# Fitting a minibinder to an ApeI dehydratase-like domain

A protein surface that combines an exposed strand with oily side chains poses an awkward chemical problem. The strand's backbone needs precisely placed hydrogen-bond partners, the nonpolar groups need cover, and any polar atom buried along the way must be compensated for the water it loses.

Such a site is found on the target here, an ApeI dehydratase-like domain-containing protein from a Gammaproteobacteria bacterium. All the structures and outcomes below were computed rather than measured, so they are plausible but untested predictions.

Target sequence: MLEFDSVDWSDQPPQLVARCRLRADLASFRGHFPSRPLLPAVSQLLIVQDLAARRWGPIVAASRFKFIAPLVPGDTLTVRITPRAASRLDVEIIKQENVATKGTLTVAEP

Starting minibinder, 65 residues: EKLSEKAQKFLEALDEFVYSQITKPSSDDVLSISEKDGIWEISINDKKVSSITREELLEIFKSAL

Predicted complex (target, then binder):
């Protein structure tokens, strides 16, 4: 189970910011890929979905995701989620001051 | 207790997309996942490449964390 070192809400700009370190013993790294441990896309999506759902409720889509840099064991991550118009959230996963993953989440209507 | 064949193919599609983006950083390709009528679909640039049921997606999430 992934634990966050911090989960904070900021008001200016409005955003959720979470930090964690990727432990080498996460189940996500097993079997993906034997010679090149990477945090799978599904794990990244689950992380951002879980954080977003805590604040904004159920997530029904992840759109226009790009995976710019690999996330590996030992990385310290900052997840930044920024509300946009309507039911959309912009998501960035930042490693070492650089965006490693970005995309958009769609919140279910009430 | 092992992932179904459909769930494994879904994961493979996601992993292949990540590798392609790392090797082609100038690519404009984007990944989307959305739910329709209990089915979760993966699309790359609006082209469907895989789909699974909600049960299979939950299976994947259990194995991921």
């Amino acid at each position: 189970m992934l634990e966050f070192d911090s989960v904070d809400w900021s008001d200016q700009p409005p955003q959720l910011v979470a930090r964690c370190r990727l432990r080498a013993d996460l189940a996500s790294f097993r079997g993906h890929f034997p010679s090149r441990p990477l945090l799978p896309a599904v794990s990244q999506l689950l992380i951002v979905q879980d954080l977003a759902a805590r604040r904004w409720g159920p997530i029904v889509a992840a759109s226009r995701f790009k995976f710019i840099a690999p996330l590996v064991p030992g990385d310290t991550l900052t997840v930044r989620i920024t509300p946009r118009a309507a039911s959309r959230l912009d998501v960035e996963i930042i490693k070492q001051e650089n965006v490693a993953t970005k995309g958009t989440l769609t919140v279910a209507e009430p | 207790e092992k992932l179904s064949e459909k769930a494994q193919k879904f994961l493979e599609a996601l992993d292949e997309f990540v590798y392609s983006q790392i090797t082609k950083p100038s690519s404009d390709d984007v990944l989307s996942i959305s739910e329709k009528d209990g089915i979760w679909e993966i699309s790359i640039n609006d082209k469907k490449v895989s789909s699974i049921t909600r049960e299979e997606l939950l299976e994947i999430f259990k194995s991921a964390l």

In the starting model, the binder's first strand paired with the target's backbone between Val60 and Phe65. Its first helix lay against the target's Phe33, Ala41, Val42 and Phe67, and its second helix reached Ser28, Val42 and Leu46. Each mutant was built on and compared with the baseline, meaning the best design up to that point.

## 1. V18G

V18G appeared beneficial to predicted binding. Val18, in the binder's first helix, had rested against the target's Ala41 and Phe67, whereas glycine kept only a faint contact with Phe67. Glycine usually destabilizes a helix, and lost contacts do not explain a gain. One possibility is that removing the branched side chain let the helix settle more comfortably against the target. This mutant became the baseline.

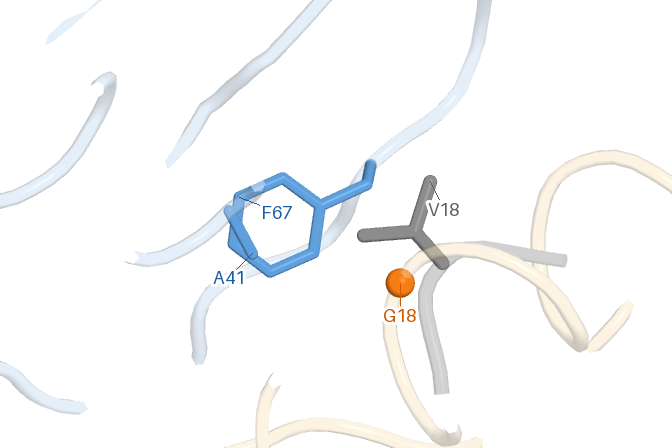
V18G beside target Ala41 and Phe67, with the old side chain in gray, the new one in orange and target residues in blue. Here and below, any dashes link polar atoms that lie close in one sampled model; only those that persist from model to model count as bonds in the text.

## 2. L14H

When it came to L14H, predicted binding got far worse. The binder's Leu14, also in the first helix, had nestled among the target's Ala41, Val42 and Leu45. With histidine there, the model could no longer place the binder reliably. A polar, rigid ring is probably a poor substitute for leucine in such nonpolar surroundings, and Leu14 stayed.

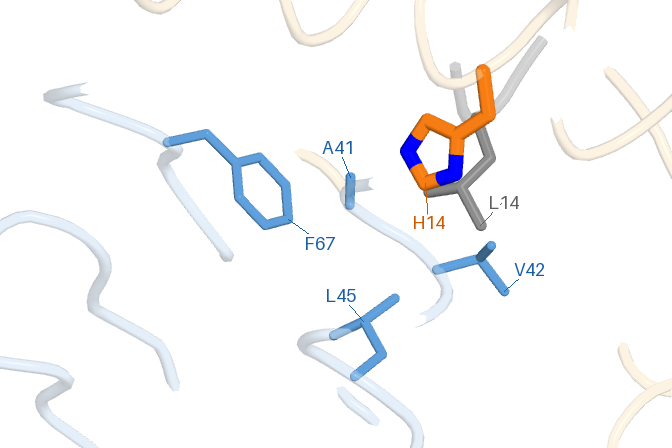
L14H with target Ala41, Val42, Leu45 and Phe67.

## 3. S27E

S27E was probably a neutral change, according to the prediction. Ser27, in the binder loop before the first strand, only grazed the target's Lys66, while Glu27 formed a backbone hydrogen bond with it. Glutamate near lysine might suggest a salt bridge, but none appeared, and a backbone bond needs no particular side chain. The baseline kept serine.

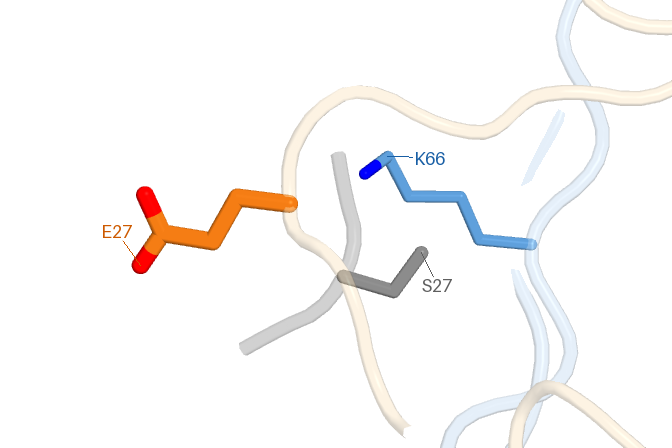
S27E near target Lys66.

## 4. V30T

V30T seemed to leave predicted affinity intact. Val30, at the end of the same binder loop, leaned against the target's Arg64 and Lys66, and threonine did likewise. The two residues have nearly the same branched shape, so exchanging a methyl for a hydroxyl may matter little beside these long, charged side chains. The replacement was not kept.

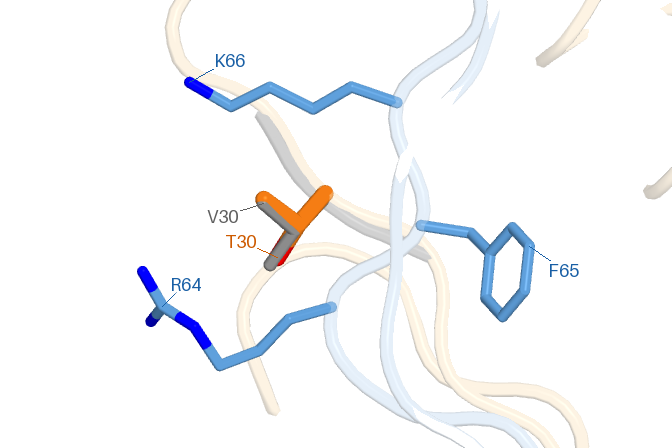
V30T with target Arg64, Phe65 and Lys66.

## 5. I33R

In this model, I33R left the binder far worse at binding the target. Ile33, in the binder's first strand, had shared a backbone hydrogen bond with the target's Ala62, but the arginine mutant had no dependable bound position. Arginine offers the same backbone groups, which points to the side chain. Isoleucine favors strands and buries easily, whereas a long, charged residue may have disturbed the fold or the pairing. Ile33 remained.

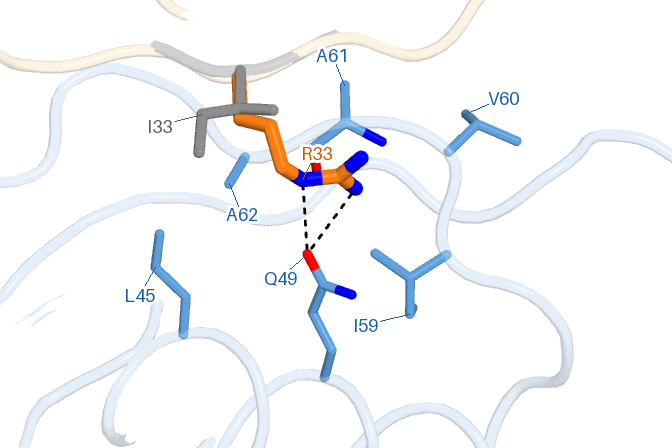
I33R with target Leu45, Gln49, Ile59, Val60, Ala61 and Ala62.

## 6. S34K + A64K

S34K + A64K appeared inconsequential for predicted binding. In the binder's first strand, Ser34 had brushed the target's Val60 and Ala61, and lysine made firmer contact with Ala61. In the second helix, Ala64 had touched the target's Val42 and formed a backbone hydrogen bond with Ser28. Lys64 lost that bond, kept Val42 and reached Leu46.

Lysine's hydrocarbon stem can cover nonpolar surface while its charge stays in water. Gains and losses may have canceled, though the individual effects could not be separated. Neither replacement was carried forward.

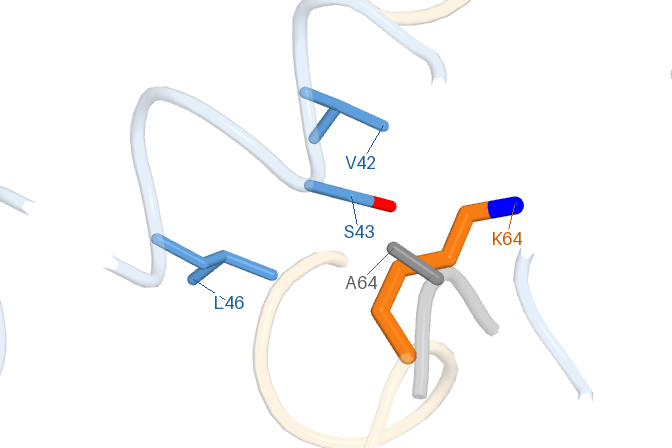
A64K with target Val42, Ser43 and Leu46.

## 7. L65H

With L65H, predicted binding stayed about where it was. Leu65, the binder's last residue, had lain against the target's Leu46, while histidine only skimmed Leu46 and Ala27. Loosening this hydrophobic contact had no clear cost, which suggests that the terminal leucine contributed little. The baseline was unchanged.

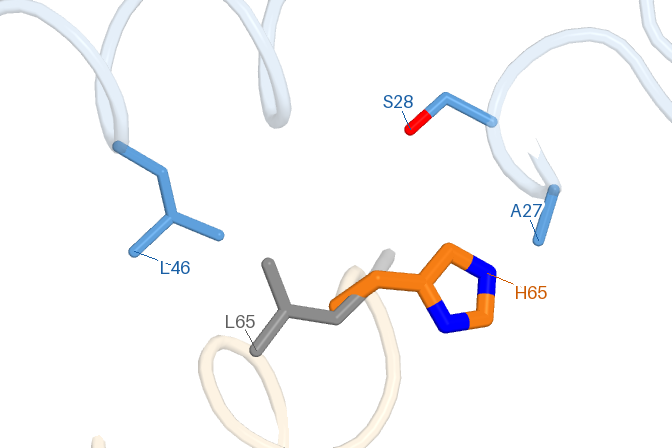
L65H near target Ala27, Ser28 and Leu46.

## 8. L31S

L31S probably made a worse binder, going by the prediction. Leu31, in the binder's first strand, had been hydrogen-bonded backbone to backbone with the target's Arg64 and Phe65. With serine, the placement of the binder became uncertain. Losing leucine's nonpolar bulk may have removed the support that held this stretch in position for pairing, and the mutant was set aside.

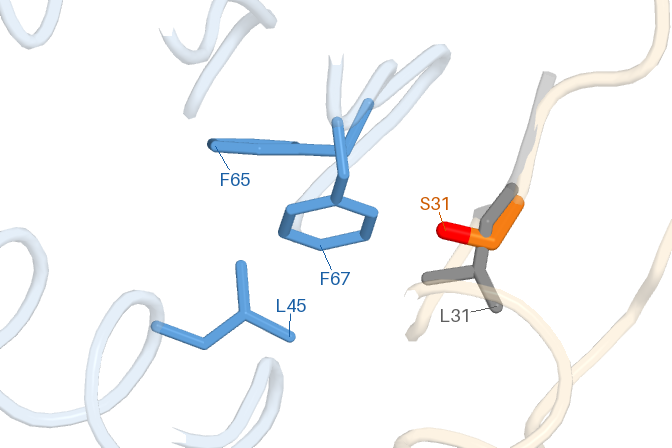
L31S with target Leu45, Phe65 and Phe67.

## 9. A64F

A64F seemed to make little difference to predicted affinity. Like lysine before it, phenylalanine at this position in the binder's second helix kept contact with the target's Val42, added Leu46 and lost alanine's backbone bond to Ser28. There was evidently room for a large ring, but the extra nonpolar contact may only have offset the missing bond. Ala64 stayed.

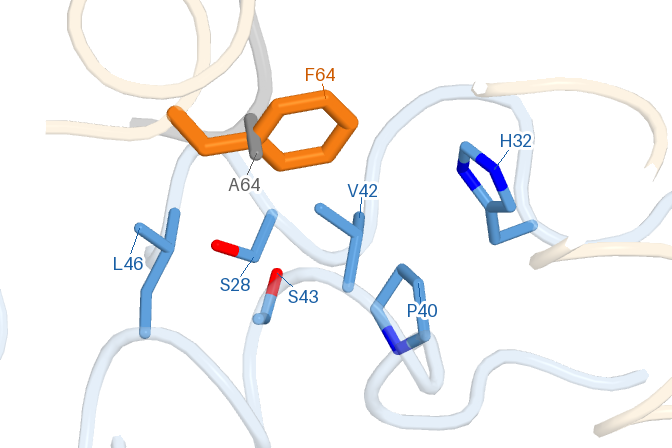
A64F with target Ser28, His32, Pro40, Val42, Ser43 and Leu46.

## 10. L31Q

In the model, L31Q left the binder much worse at engaging its target. In place of Leu31's backbone pairing with the target's Arg64 and Phe65, there was again no trustworthy bound arrangement. Glutamine restores much of the bulk that serine lacks, yet it did not rescue the position. Together, the two mutants suggest that nonpolar character matters here and that size alone is insufficient. Leucine was retained.

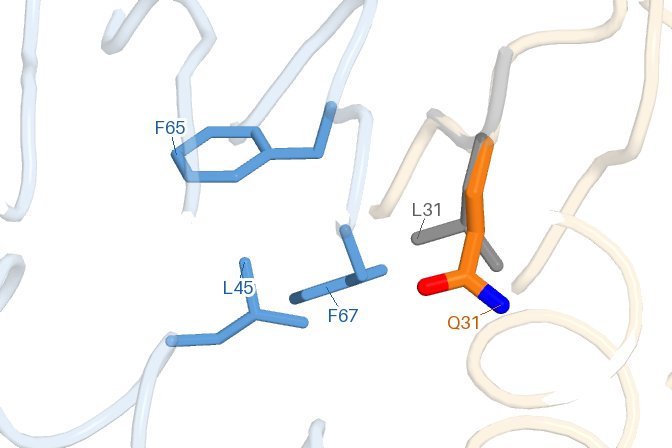
L31Q with target Leu45, Phe65 and Phe67.

## 11. D28N

D28N appeared to have little consequence for predicted binding. Both aspartate and asparagine at this binder loop position made only glancing contact with the target's Lys66. Since removing the negative charge changed so little, any attraction to that lysine was probably weak, as is common for charges surrounded by water. The baseline kept Asp28.

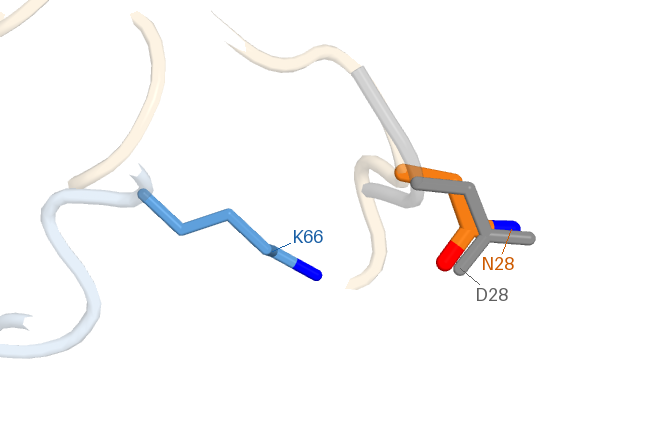
D28N near target Lys66.

## 12. L65Q

As for L65Q, predicted binding got better. The binder's terminal leucine had sat against the target's Leu46, and glutamine instead made light contact with Met1, Ala27 and Leu46. A flexible, polar side chain may suit a partly exposed chain end. However, histidine had also loosened the contact without any benefit, so neither polarity nor the contacts fully explain the gain. L65Q joined V18G in the baseline.

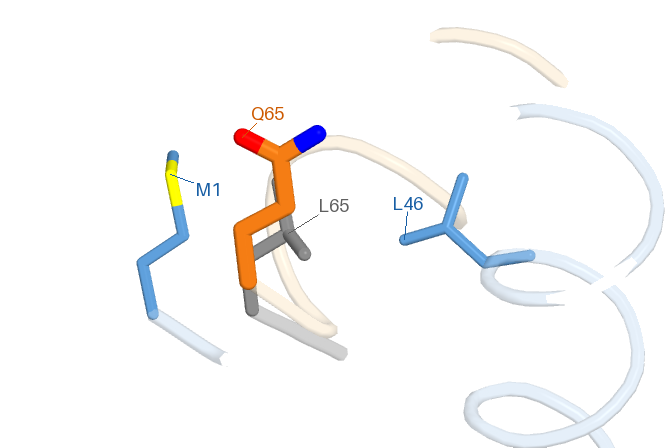
L65Q with target Met1 and Leu46.

## 13. F17Y + A64V

F17Y + A64V was predicted to be a probable step down in binding. Phe17, in the binder's first helix, had contacted the target's Phe67. Tyrosine kept that contact and added a hydrogen bond to the backbone of Phe65. In the second helix, Val64 preserved alanine's contact with the target's Val42 and its backbone bond to Ser28.

Meanwhile, the binder's Gln21 lost both its contact with the target's Lys66 and its hydrogen bond to the Phe67 backbone. The new hydroxyl may have displaced this neighbor, or valine may have fitted poorly in a helix. Neither replacement was tested alone, and both were dropped.

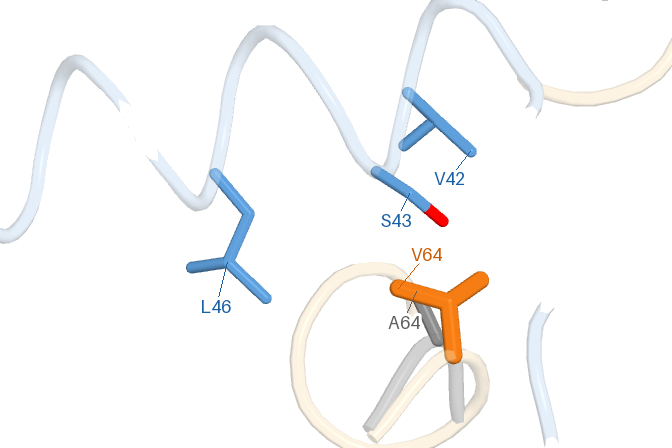
A64V with target Val42, Ser43 and Leu46.

## 14. E35L

E35L seemed to diminish predicted affinity. Glu35, in the binder's first strand, shared a backbone hydrogen bond with the target's Val60, and leucine kept it, so the contacts do not account for the loss. Perhaps the side chain is exposed enough to prefer a charged group over an oily one. Glutamate stayed.

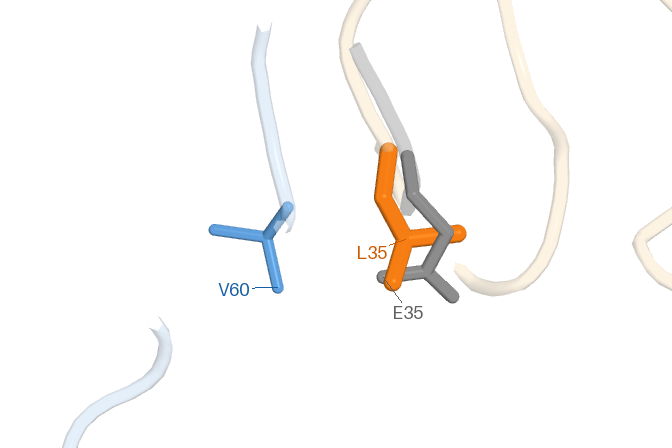
E35L beside target Val60.

## 15. D15N

In this model, D15N left the binder better at binding the target. In the baseline, Asp15 of the binder's first helix hydrogen-bonded to the backbone of the target's Ala41 and Val42 and also lay against Val42. Asparagine preserved all of this, although the binder's Ser27 lost a backbone bond to the target's Lys66, which it had formed in this baseline.

A neutral amide costs less to remove from water than a carboxylate, so asparagine may have made the same bonds more cheaply. D15N was carried forward.

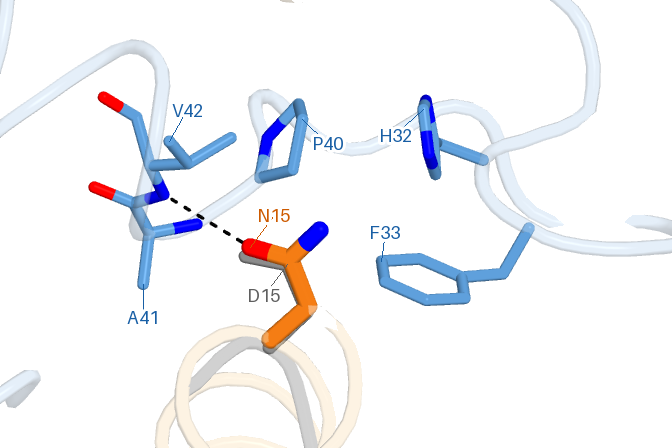
D15N with target His32, Phe33, Pro40, Ala41 and Val42.

## 16. S34V + I42L

When it came to S34V + I42L, predicted binding improved. In the binder's first strand, Val34 touched the target's Ala61, as serine did in this baseline, and the neighboring Glu35 gained contact with the target's Val60. Binder position 42, in the second strand, made no lasting contact with the target as either isoleucine or leucine.

Valine favors strands and may have steadied the paired edge, while leucine could have adjusted the binder's internal packing. The credit could not be divided, and both replacements were kept.

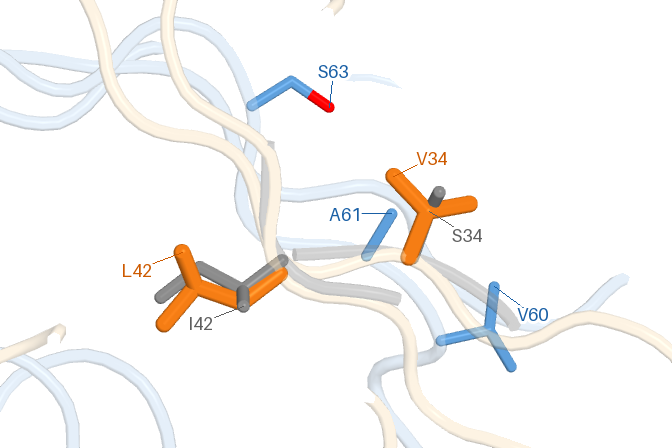
S34V + I42L with target Val60, Ala61 and Ser63.

## The final design

The best design combined D15N + V18G + S34V + I42L + L65Q. It was predicted to bind far better than the starting design, and its interface was modelled with confidence.

Final sequence: EKLSEKAQKFLEALNEFGYSQITKPSSDDVLSIVEKDGIWELSINDKKVSSITREELLEIFKSAQ

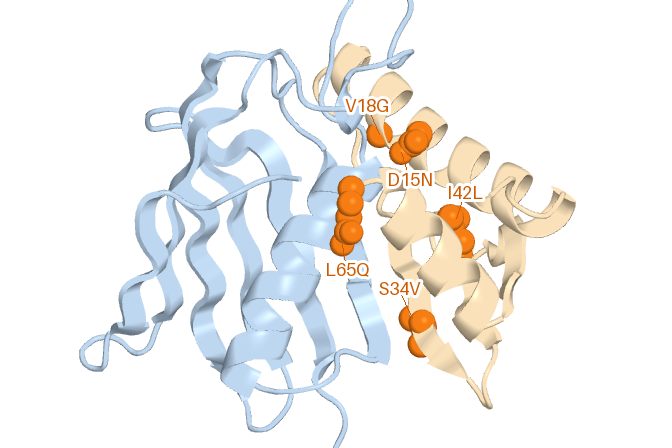
The whole final complex, with the target in pale blue, the binder in pale orange and the side chains that differ from the start as orange spheres.

## What this target wants from a binder

The predictions favor a binder strand that pairs with the target's backbone at Val60, Ala62, Arg64 and Phe65. They favor nonpolar Leu31 and Ile33 in that strand, even though the modelled bonds there run through the backbone. Glutamate was preferred to leucine at binder position 35, and Val34 helped or was tolerated in combination with Leu42.

In the binder's first helix, the predictions favor Leu14 against the target's Ala41, Val42 and Leu45, a neutral Asn15 bonding to the backbone beside it, and glycine over valine at position 18. The final model also had the binder's Phe17, Gln21 and Ile22 gathered around the target's Phe67, and its Leu11 and Phe61 against Val42, though none of these was varied alone. Binder positions 27, 28, 30 and 64 looked more forgiving, and glutamine did best of the residues tried at 65.

The clearest things to avoid are polar or charged replacements at binder positions 14, 31 and 33. Added contacts also deserve caution, since a new hydrogen bond or a larger side chain brought no predicted benefit in the mutants where an existing bond was lost in exchange.